# Side-chain preferences at an antibody interface with a Providencia fimbrial operon regulator

Target, the fimbrial operon regulator from Providencia: MKMANDNNINENSVVMRTAKYLRLSRVEKSLTGTDLGKLLNLSQQQISRYENGQSAISINSLEAYLKVLGKNWMDYFDSVILGNEN

Starting antibody Fv: VH: QVQLQQSGPRLVRPSQTLSLTCAISGDSISGLFTFWSWIRQSPSRGLEWLGRTYYVDGWRNDYAVSVKSRITVNPDTSRNQFTLQLNSVTPEDTALYYCARFAYDIESEEREFHVYWGQGTLVTVSS VL: QSALTQPASVSGSPGQSITISCTGTSSDFGDLTLVNWYQQHPDKAPKVLLREVSYRASGVSSRFSGSKSGNTASLTISGLQAEDQADYHCSSIAKNKELVFGGGTKLTVL

Backbone model:
């Protein structure tokens, strides 16, 4: 598989859209990265890597992330996959 | 590996219901991040998305506004298939109908987007 | 009438570069601008070339590239080859959640 040119980061990629969604959802709950890390048993550094698109997130980790942030799969689908924002 | 096999009549009379079935092998219809879609193609309108069904915390449907009053897409988990029903057809519904699987792989760094198409069914609406 | 506007046809000679445009409104592209490009040879189903504006699908030559500026997405094919002769379609997920397509562009390689 060929990827897009790394020098031109595609802000429309699923990785980057997921990262942004997770960060904005955390901010909506007034949680710091450290706060969320404690809730998910993850370091603040790992939270940062997910929210900056530096690490791929597994389905299981994404589900746990969403649950803690009061989001369900439909909220995620609407924002990240279908492009709808409420 | 994933294959979509279409079936259904190829000739439908005006005012009747067009019904097509898409059988899935190599994947489960209940897969997360997967849209099960119907798309048709005609010389006059090109590719035209009709609707989709997908499973998130329950089955959901989205339909194109142009056909919303006439369309139903139903999943059948027991037979691992999904159907299209388009009511009250006219000759303008004559087209090559495709079912398609749109799948997003969010776990890999490449974030693959995969589309699998059925073989296509040319449906003619004529007296 | 298609939601996204493409030229009806484009032609080029082997070795040249060509660009196919895909123009819509901000509502046609939605908030995330999820543009895909498909190649379709006669009597075949379309196959994805590019996703999310510029990511190439597995097995797609680096001769295919994509970009978007404002409300126009572009597919560029460099080093045209005879097998590039096909129909090309763009798509997007619109603000209303519909998958919308362009009218299609027939590429002729002279």

Every structure here, and every verdict on whether a swap strengthens, weakens or maintains binding, comes from computation rather than measurement.

## The W73 helix, the C-terminal tail and CDR-H3

Round 1 combines H:D57E with L:D31A (H: and L: mark the heavy and light chains, target residues have no prefix, and each chain is numbered sequentially). H:D57 only grazes N72 and M74, while L:D31 lies near the similarly charged E85. Predicted affinity increases, and the variant becomes the parent, the design on which further swaps are made. H:E57 rests against W73 and hydrogen-bonds to its backbone. The backbone of L:A31 bonds to E85 and N86, and L:F29 and L:T33 gain bonds to N84. Relief of charge repulsion may let CDR-L1 settle against the target's tail, although this round cannot apportion the credit.

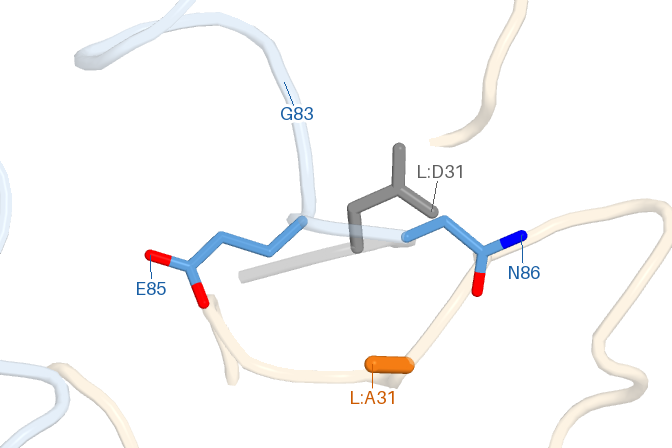
L:D31A beside G83, E85 and N86, with the old side chain in gray, the new one in orange and target residues in blue. Only one of the repeated predictions is pictured each time, with dashes for its possible hydrogen bonds; the text counts only contacts that most of the models share.

Round 2 makes H:E107D and H:R111P in CDR-H3. H:E107 lies against S58 and I59 and bonds to the I59 backbone, and H:R111 touches V15. Predicted affinity is essentially unchanged, so the parent stays. The shorter aspartate keeps both neighbours but loses the bond, while proline meets V14 and V15. Either that bond matters little or the proline compensates for it.

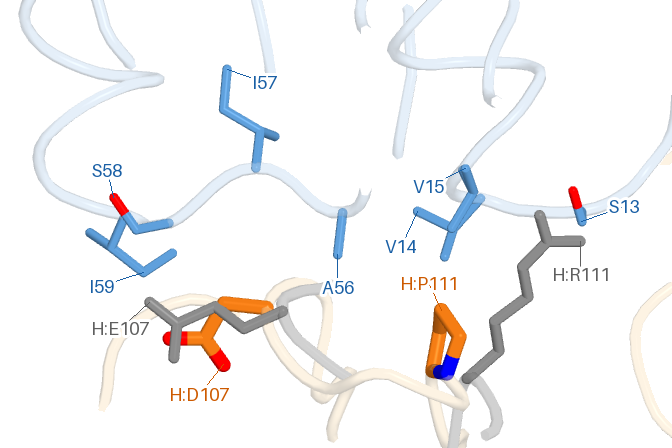
H:E107D and H:R111P with target residues S13 to V15 and A56 to I59.

In round 3, H:E107A trims the same glutamate beside S58 and I59, and L:K97Y replaces a CDR-L3 lysine that forms a salt bridge with D78. The pair decreases predicted affinity and is dropped. The complex cannot be modelled reliably, so its contacts are unknown. Lost packing, the lost salt bridge or the tyrosine's bulk could each be responsible.

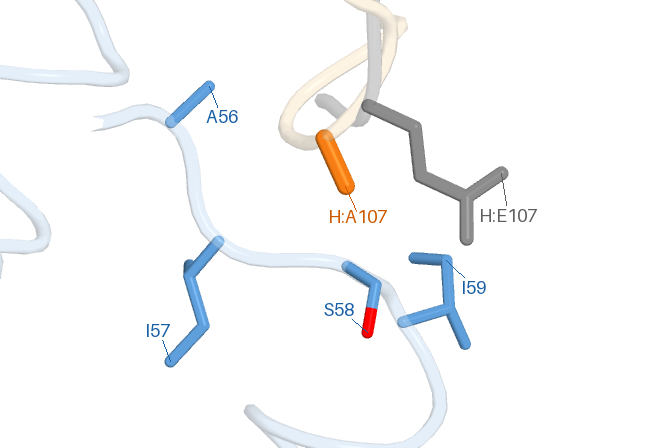
H:E107A beside A56, I57, S58 and I59.

Round 4 applies H:E57D alone, restoring aspartate in CDR-H2 where the glutamate touches and bonds to W73. Predicted affinity holds steady, and the parent keeps H:E57. The aspartate makes no lasting target contact, though H:Y54 picks up M74. The W73 bond therefore seems dispensable, which points to L:D31A as the source of the gain in round 1.

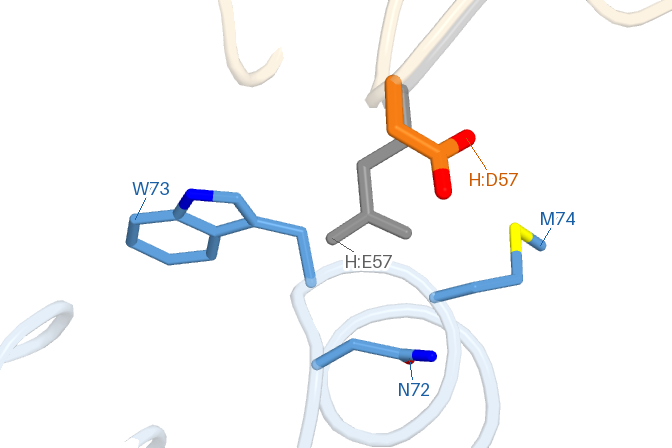
H:E57D near N72, W73 and M74.

## The hydrophobic surface around I59

Round 5 pairs H:I106G with L:F29L. The isoleucine sits against V14 and I59, and L:F29 bonds to N84 through its backbone. Predicted affinity decreases sharply, and neither swap is kept. No dependable structure emerges. Glycine removes a hydrophobic side chain and probably loosens CDR-H3, making it the likelier cause, but the leucine could also disturb CDR-L1.

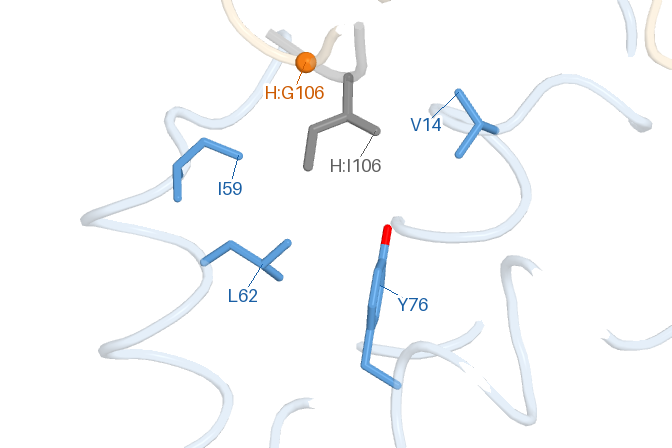
H:I106G laid onto the parent's pose, with V14, I59, L62 and Y76.

Round 6 introduces H:F33I and H:E107Q. The CDR-H1 phenylalanine contacts I59, W73, Y76 and F77, while the glutamate touches S58 and bonds to I59. There is little change in predicted affinity, and the parent stands. Isoleucine meets F77 and I81, glutamine retains the packing without the bond, and H:Y104 gains V14. A smaller hydrophobic residue thus appears tolerable at H:33, at least in this combination.

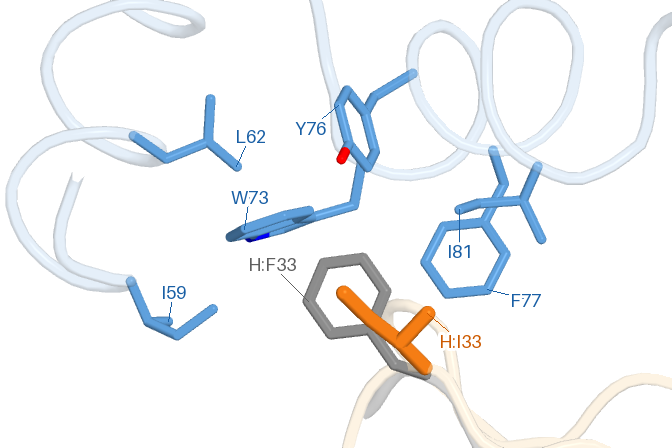
H:F33I among I59, L62, W73, Y76, F77 and I81.

## CDR-L2 at the N-terminal segment, and heavy-chain contacts

Round 7 combines H:E107D, again shortening the side chain bonded to I59, with L:Y55I, which replaces a CDR-L2 tyrosine lying on N10. Predicted affinity stays level, and the swaps are set aside. Aspartate now touches only I59, isoleucine reaches N10 and S13, and H:Y104 gains V14. Neither the bond to I59 nor the tyrosine ring seems essential.

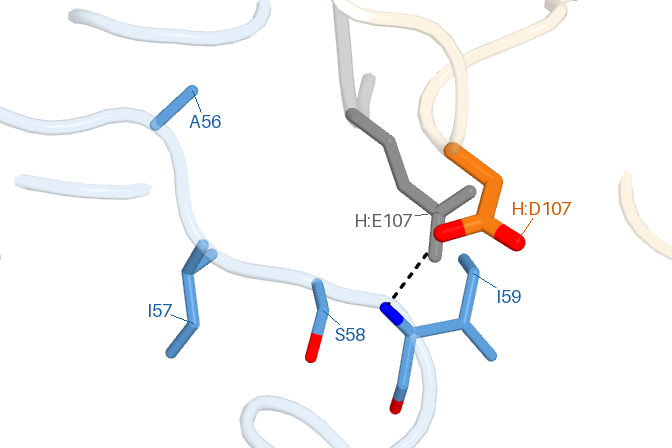
H:E107D alongside target residues A56 to I59.

Round 8 changes two neighbours with L:E52L and L:V53N. L:E52 contacts N12 and S13, bonds to the V14 backbone and forms a salt bridge with R17, while L:V53 touches N12. A large decrease in predicted affinity follows, leaving the parent in place. The variant has no trustworthy binding geometry. Leucine cannot reproduce the glutamate's polar interactions, a plausible cause, though the asparagine may contribute.

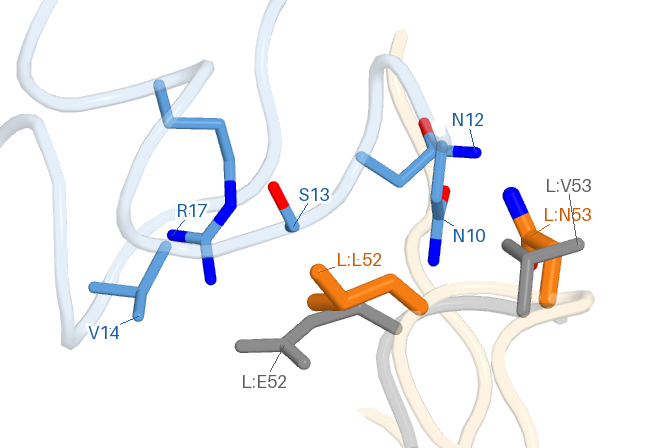
L:E52L and L:V53N superimposed on the parent's pose, with N10, N12, S13, V14 and R17.

Round 9 makes H:V56I, enlarging a CDR-H2 valine that rests on W73, M74 and F77. Predicted affinity is about the same, so valine remains. Isoleucine touches the same residues, suggesting that this nonpolar patch accommodates an extra carbon without rewarding it.

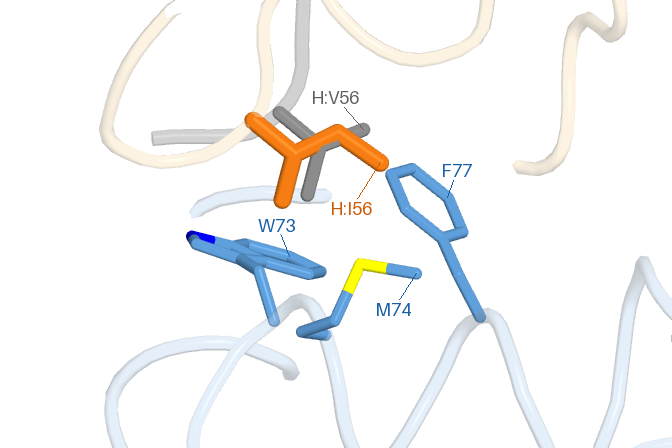
H:V56I against W73, M74 and F77.

Round 10 tests L:E52L by itself, removing the carboxylate that engages R17 and the V14 backbone. Predicted affinity decreases steeply, and the swap is discarded. Again the antibody cannot be placed with confidence. This swap alone suffices for a loss like that of round 8, probably because it leaves charged and polar target groups facing a hydrocarbon.

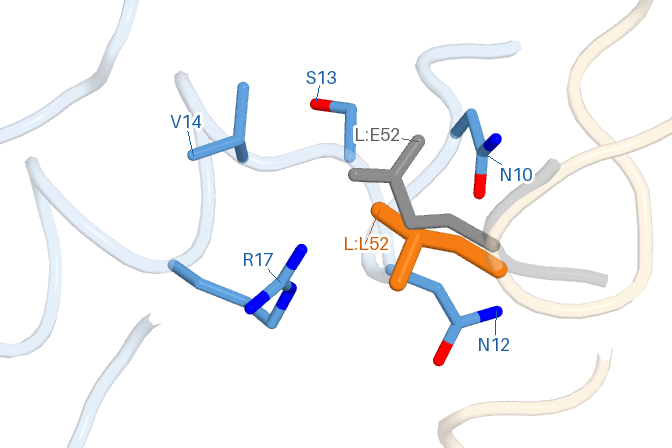
L:E52L overlaid on the parent's pose, near N12, S13, V14 and R17.

In round 11, L:Y55D puts an acid in place of the tyrosine on N10. Predicted affinity increases, and this variant becomes the parent. The aspartate forms a salt bridge with K2, and H:Y104 gains V14. Because the V14 contact also appears without benefit in rounds 6 and 7, the charge pair, which neither tyrosine nor isoleucine can offer, is the likelier explanation.

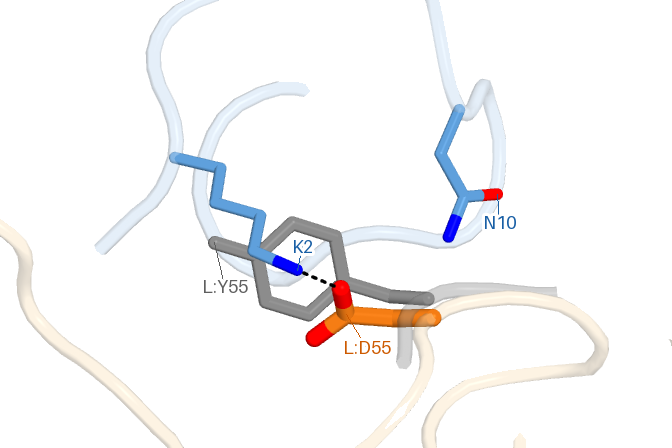
L:Y55D with K2 and N10.

## The light chain between R17 and the tail

Round 12 joins L:F29K to L:E52Q. The backbone of L:F29 bonds to N84, while L:E52 touches S13, bonds to N10 and V14, and pairs with R17. Together the swaps decrease predicted affinity and are not retained. Glutamine preserves these contacts except for the salt bridge. Lysine has no stable target partner, L:T33 loses its packing against N12, and L:L34 loses its packing against G83 and N84. The missing negative charge may matter, but so may the disturbance of CDR-L1.

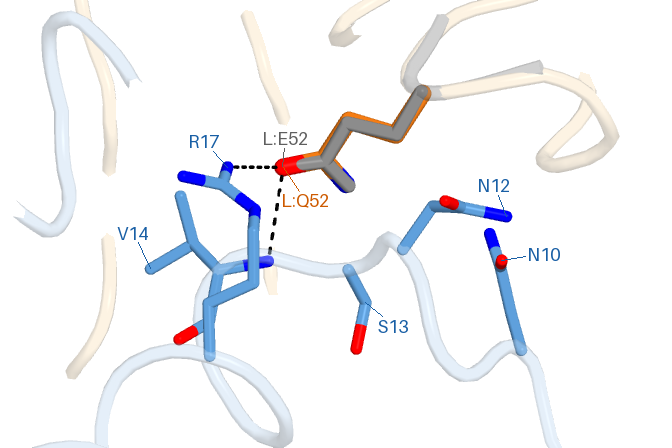
L:E52Q among N10, N12, S13, V14 and R17.

Round 13 applies L:A31L to an alanine that, in this parent, only brushes N84 and E85. Predicted affinity decreases, so alanine stays. Leucine makes merely a glancing contact with E85, and the contacts do not explain the loss. Since aspartate also appears less favorable than alanine, the position may prefer a side chain that is both small and neutral.

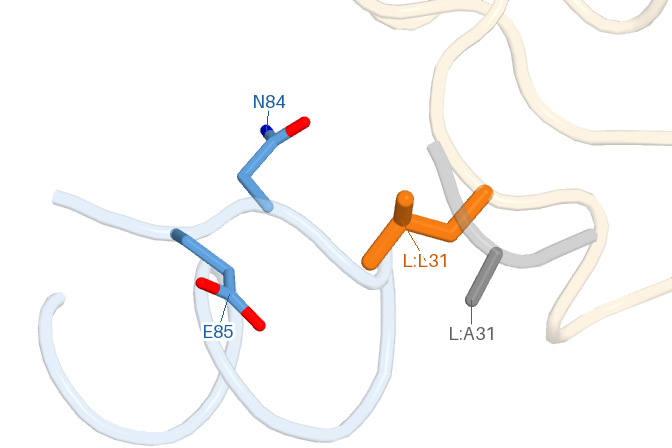
L:A31L next to N84 and E85.

## The V14 region and the interface rim

Round 14 makes H:R111M, replacing a CDR-H3 arginine that now hydrogen-bonds to the I57 backbone. The result is a large increase in predicted affinity, and the variant takes over as parent. Methionine lies against V14. Elsewhere H:Y54 gains L82, L:K97 packs against D78, and L:A31 recovers its backbone bond with E85. A flexible, uncharged chain probably suits this hydrophobic spot better than arginine does. Proline also reaches V14 in round 2, alongside H:E107D, with no net gain, so shape or backbone freedom may matter too.

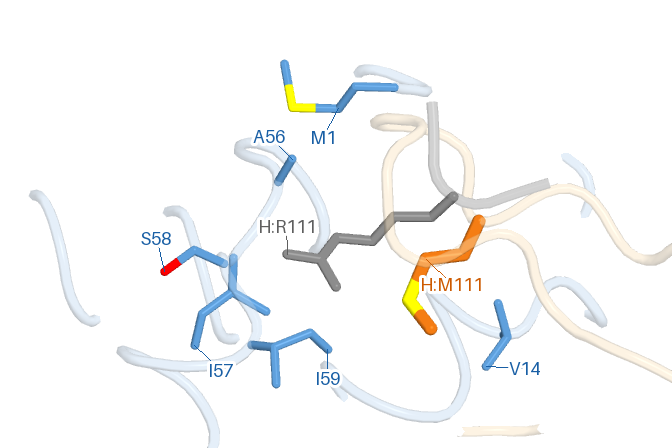
H:R111M with M1, V14 and the stretch from A56 to I59.

Round 15 introduces L:S26T at a CDR-L1 serine with no persistent target contact. Predicted affinity is effectively unaltered, and the parent is retained. Threonine likewise stays clear of the target. New hydrogen bonds appear from H:E109 to M1 and K2 and from L:K97 to L82, but they seem to add little.

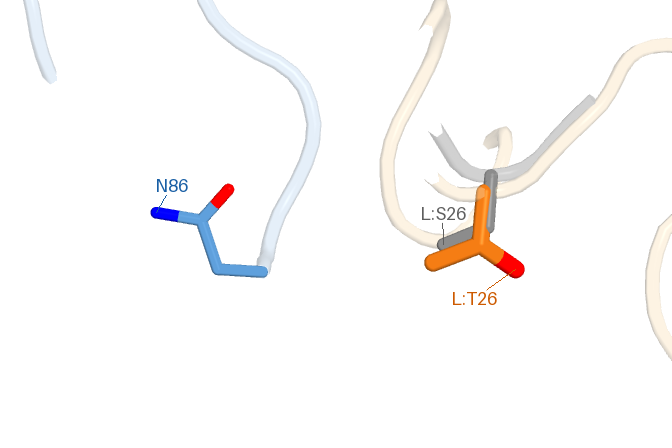
L:S26T and target residue N86.

Round 16 combines L:E52I with L:S54G. The glutamate engages N10, S13, V14 and R17, whereas the serine only skims N10. Predicted affinity decreases, and both swaps are left behind. Isoleucine touches only N12, which L:V53 no longer contacts. Loss of the glutamate's polar network is the probable cause, consistent with every other variant at L:52, although an effect of the glycine cannot be excluded.

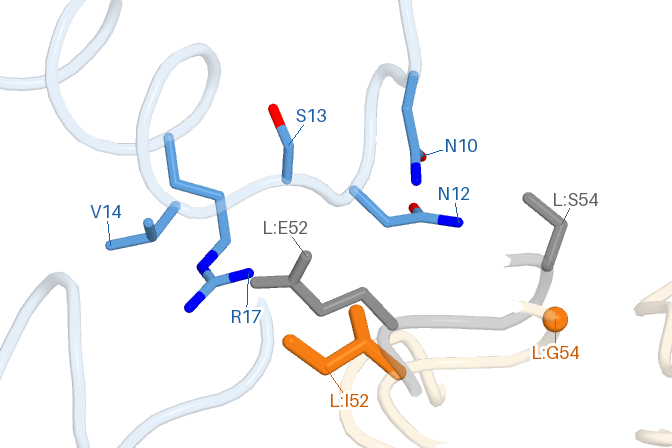
L:E52I and L:S54G beside N10, N12, S13, V14 and R17.

Round 17 makes H:E110D, shortening a CDR-H3 glutamate in marginal contact with M1, K2, V14 and V15. Predicted affinity shows no clear shift, so the parent is unchanged. Aspartate just grazes V14 and V15, and neither acid appears to contribute much.

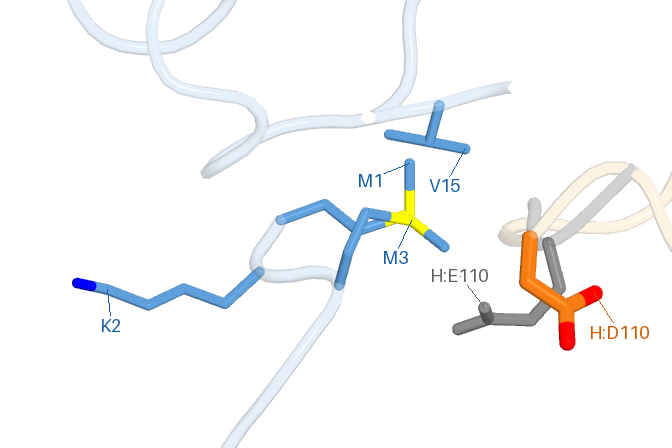
H:E110D near M1, K2, M3 and V15.

## The interface as a whole

The best design of the series is that of round 14, which carries H:D57E, H:R111M, L:D31A and L:Y55D. Its predicted affinity is far above that of the starting Fv, and its interface is modelled with confidence.

Its sequence is: VH: QVQLQQSGPRLVRPSQTLSLTCAISGDSISGLFTFWSWIRQSPSRGLEWLGRTYYVEGWRNDYAVSVKSRITVNPDTSRNQFTLQLNSVTPEDTALYYCARFAYDIESEEMEFHVYWGQGTLVTVSS VL: QSALTQPASVSGSPGQSITISCTGTSSDFGALTLVNWYQQHPDKAPKVLLREVSDRASGVSSRFSGSKSGNTASLTISGLQAEDQADYHCSSIAKNKELVFGGGTKLTVL

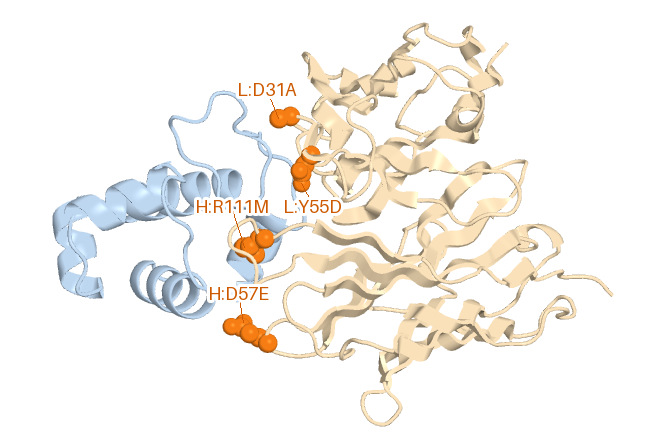
The whole complex, with the target in pale blue, the antibody in pale orange and side chains that differ from the start as orange spheres.

The predictions favor a heavy chain that covers the target's hydrophobic surface with nonpolar and aromatic side chains. H:F33, H:F35, H:Y54 and H:V56 cover the patch running from W73 to L82, while H:Y104, H:I106 and H:M111 extend the contact to V14 and I59. Methionine at H:111 has the strongest direct support, and H:I106 is probably worth preserving, though it changes only in a paired swap. Conservative replacements appear tolerated at H:33, H:56, H:57, H:107 and H:110.

On the light chain, the predictions favor complementary charge: above all glutamate at L:52 for R17 and the V14 backbone, then aspartate at L:55 within reach of K2, and less certainly lysine at L:97 near D78. A small, neutral residue at L:31 suits the backbone bonding between CDR-L1 and the tail around N84 and E85. The choices to avoid, by these predictions, are a hydrophobic residue at L:52, an acidic or bulky one at L:31, and probably glycine at H:106.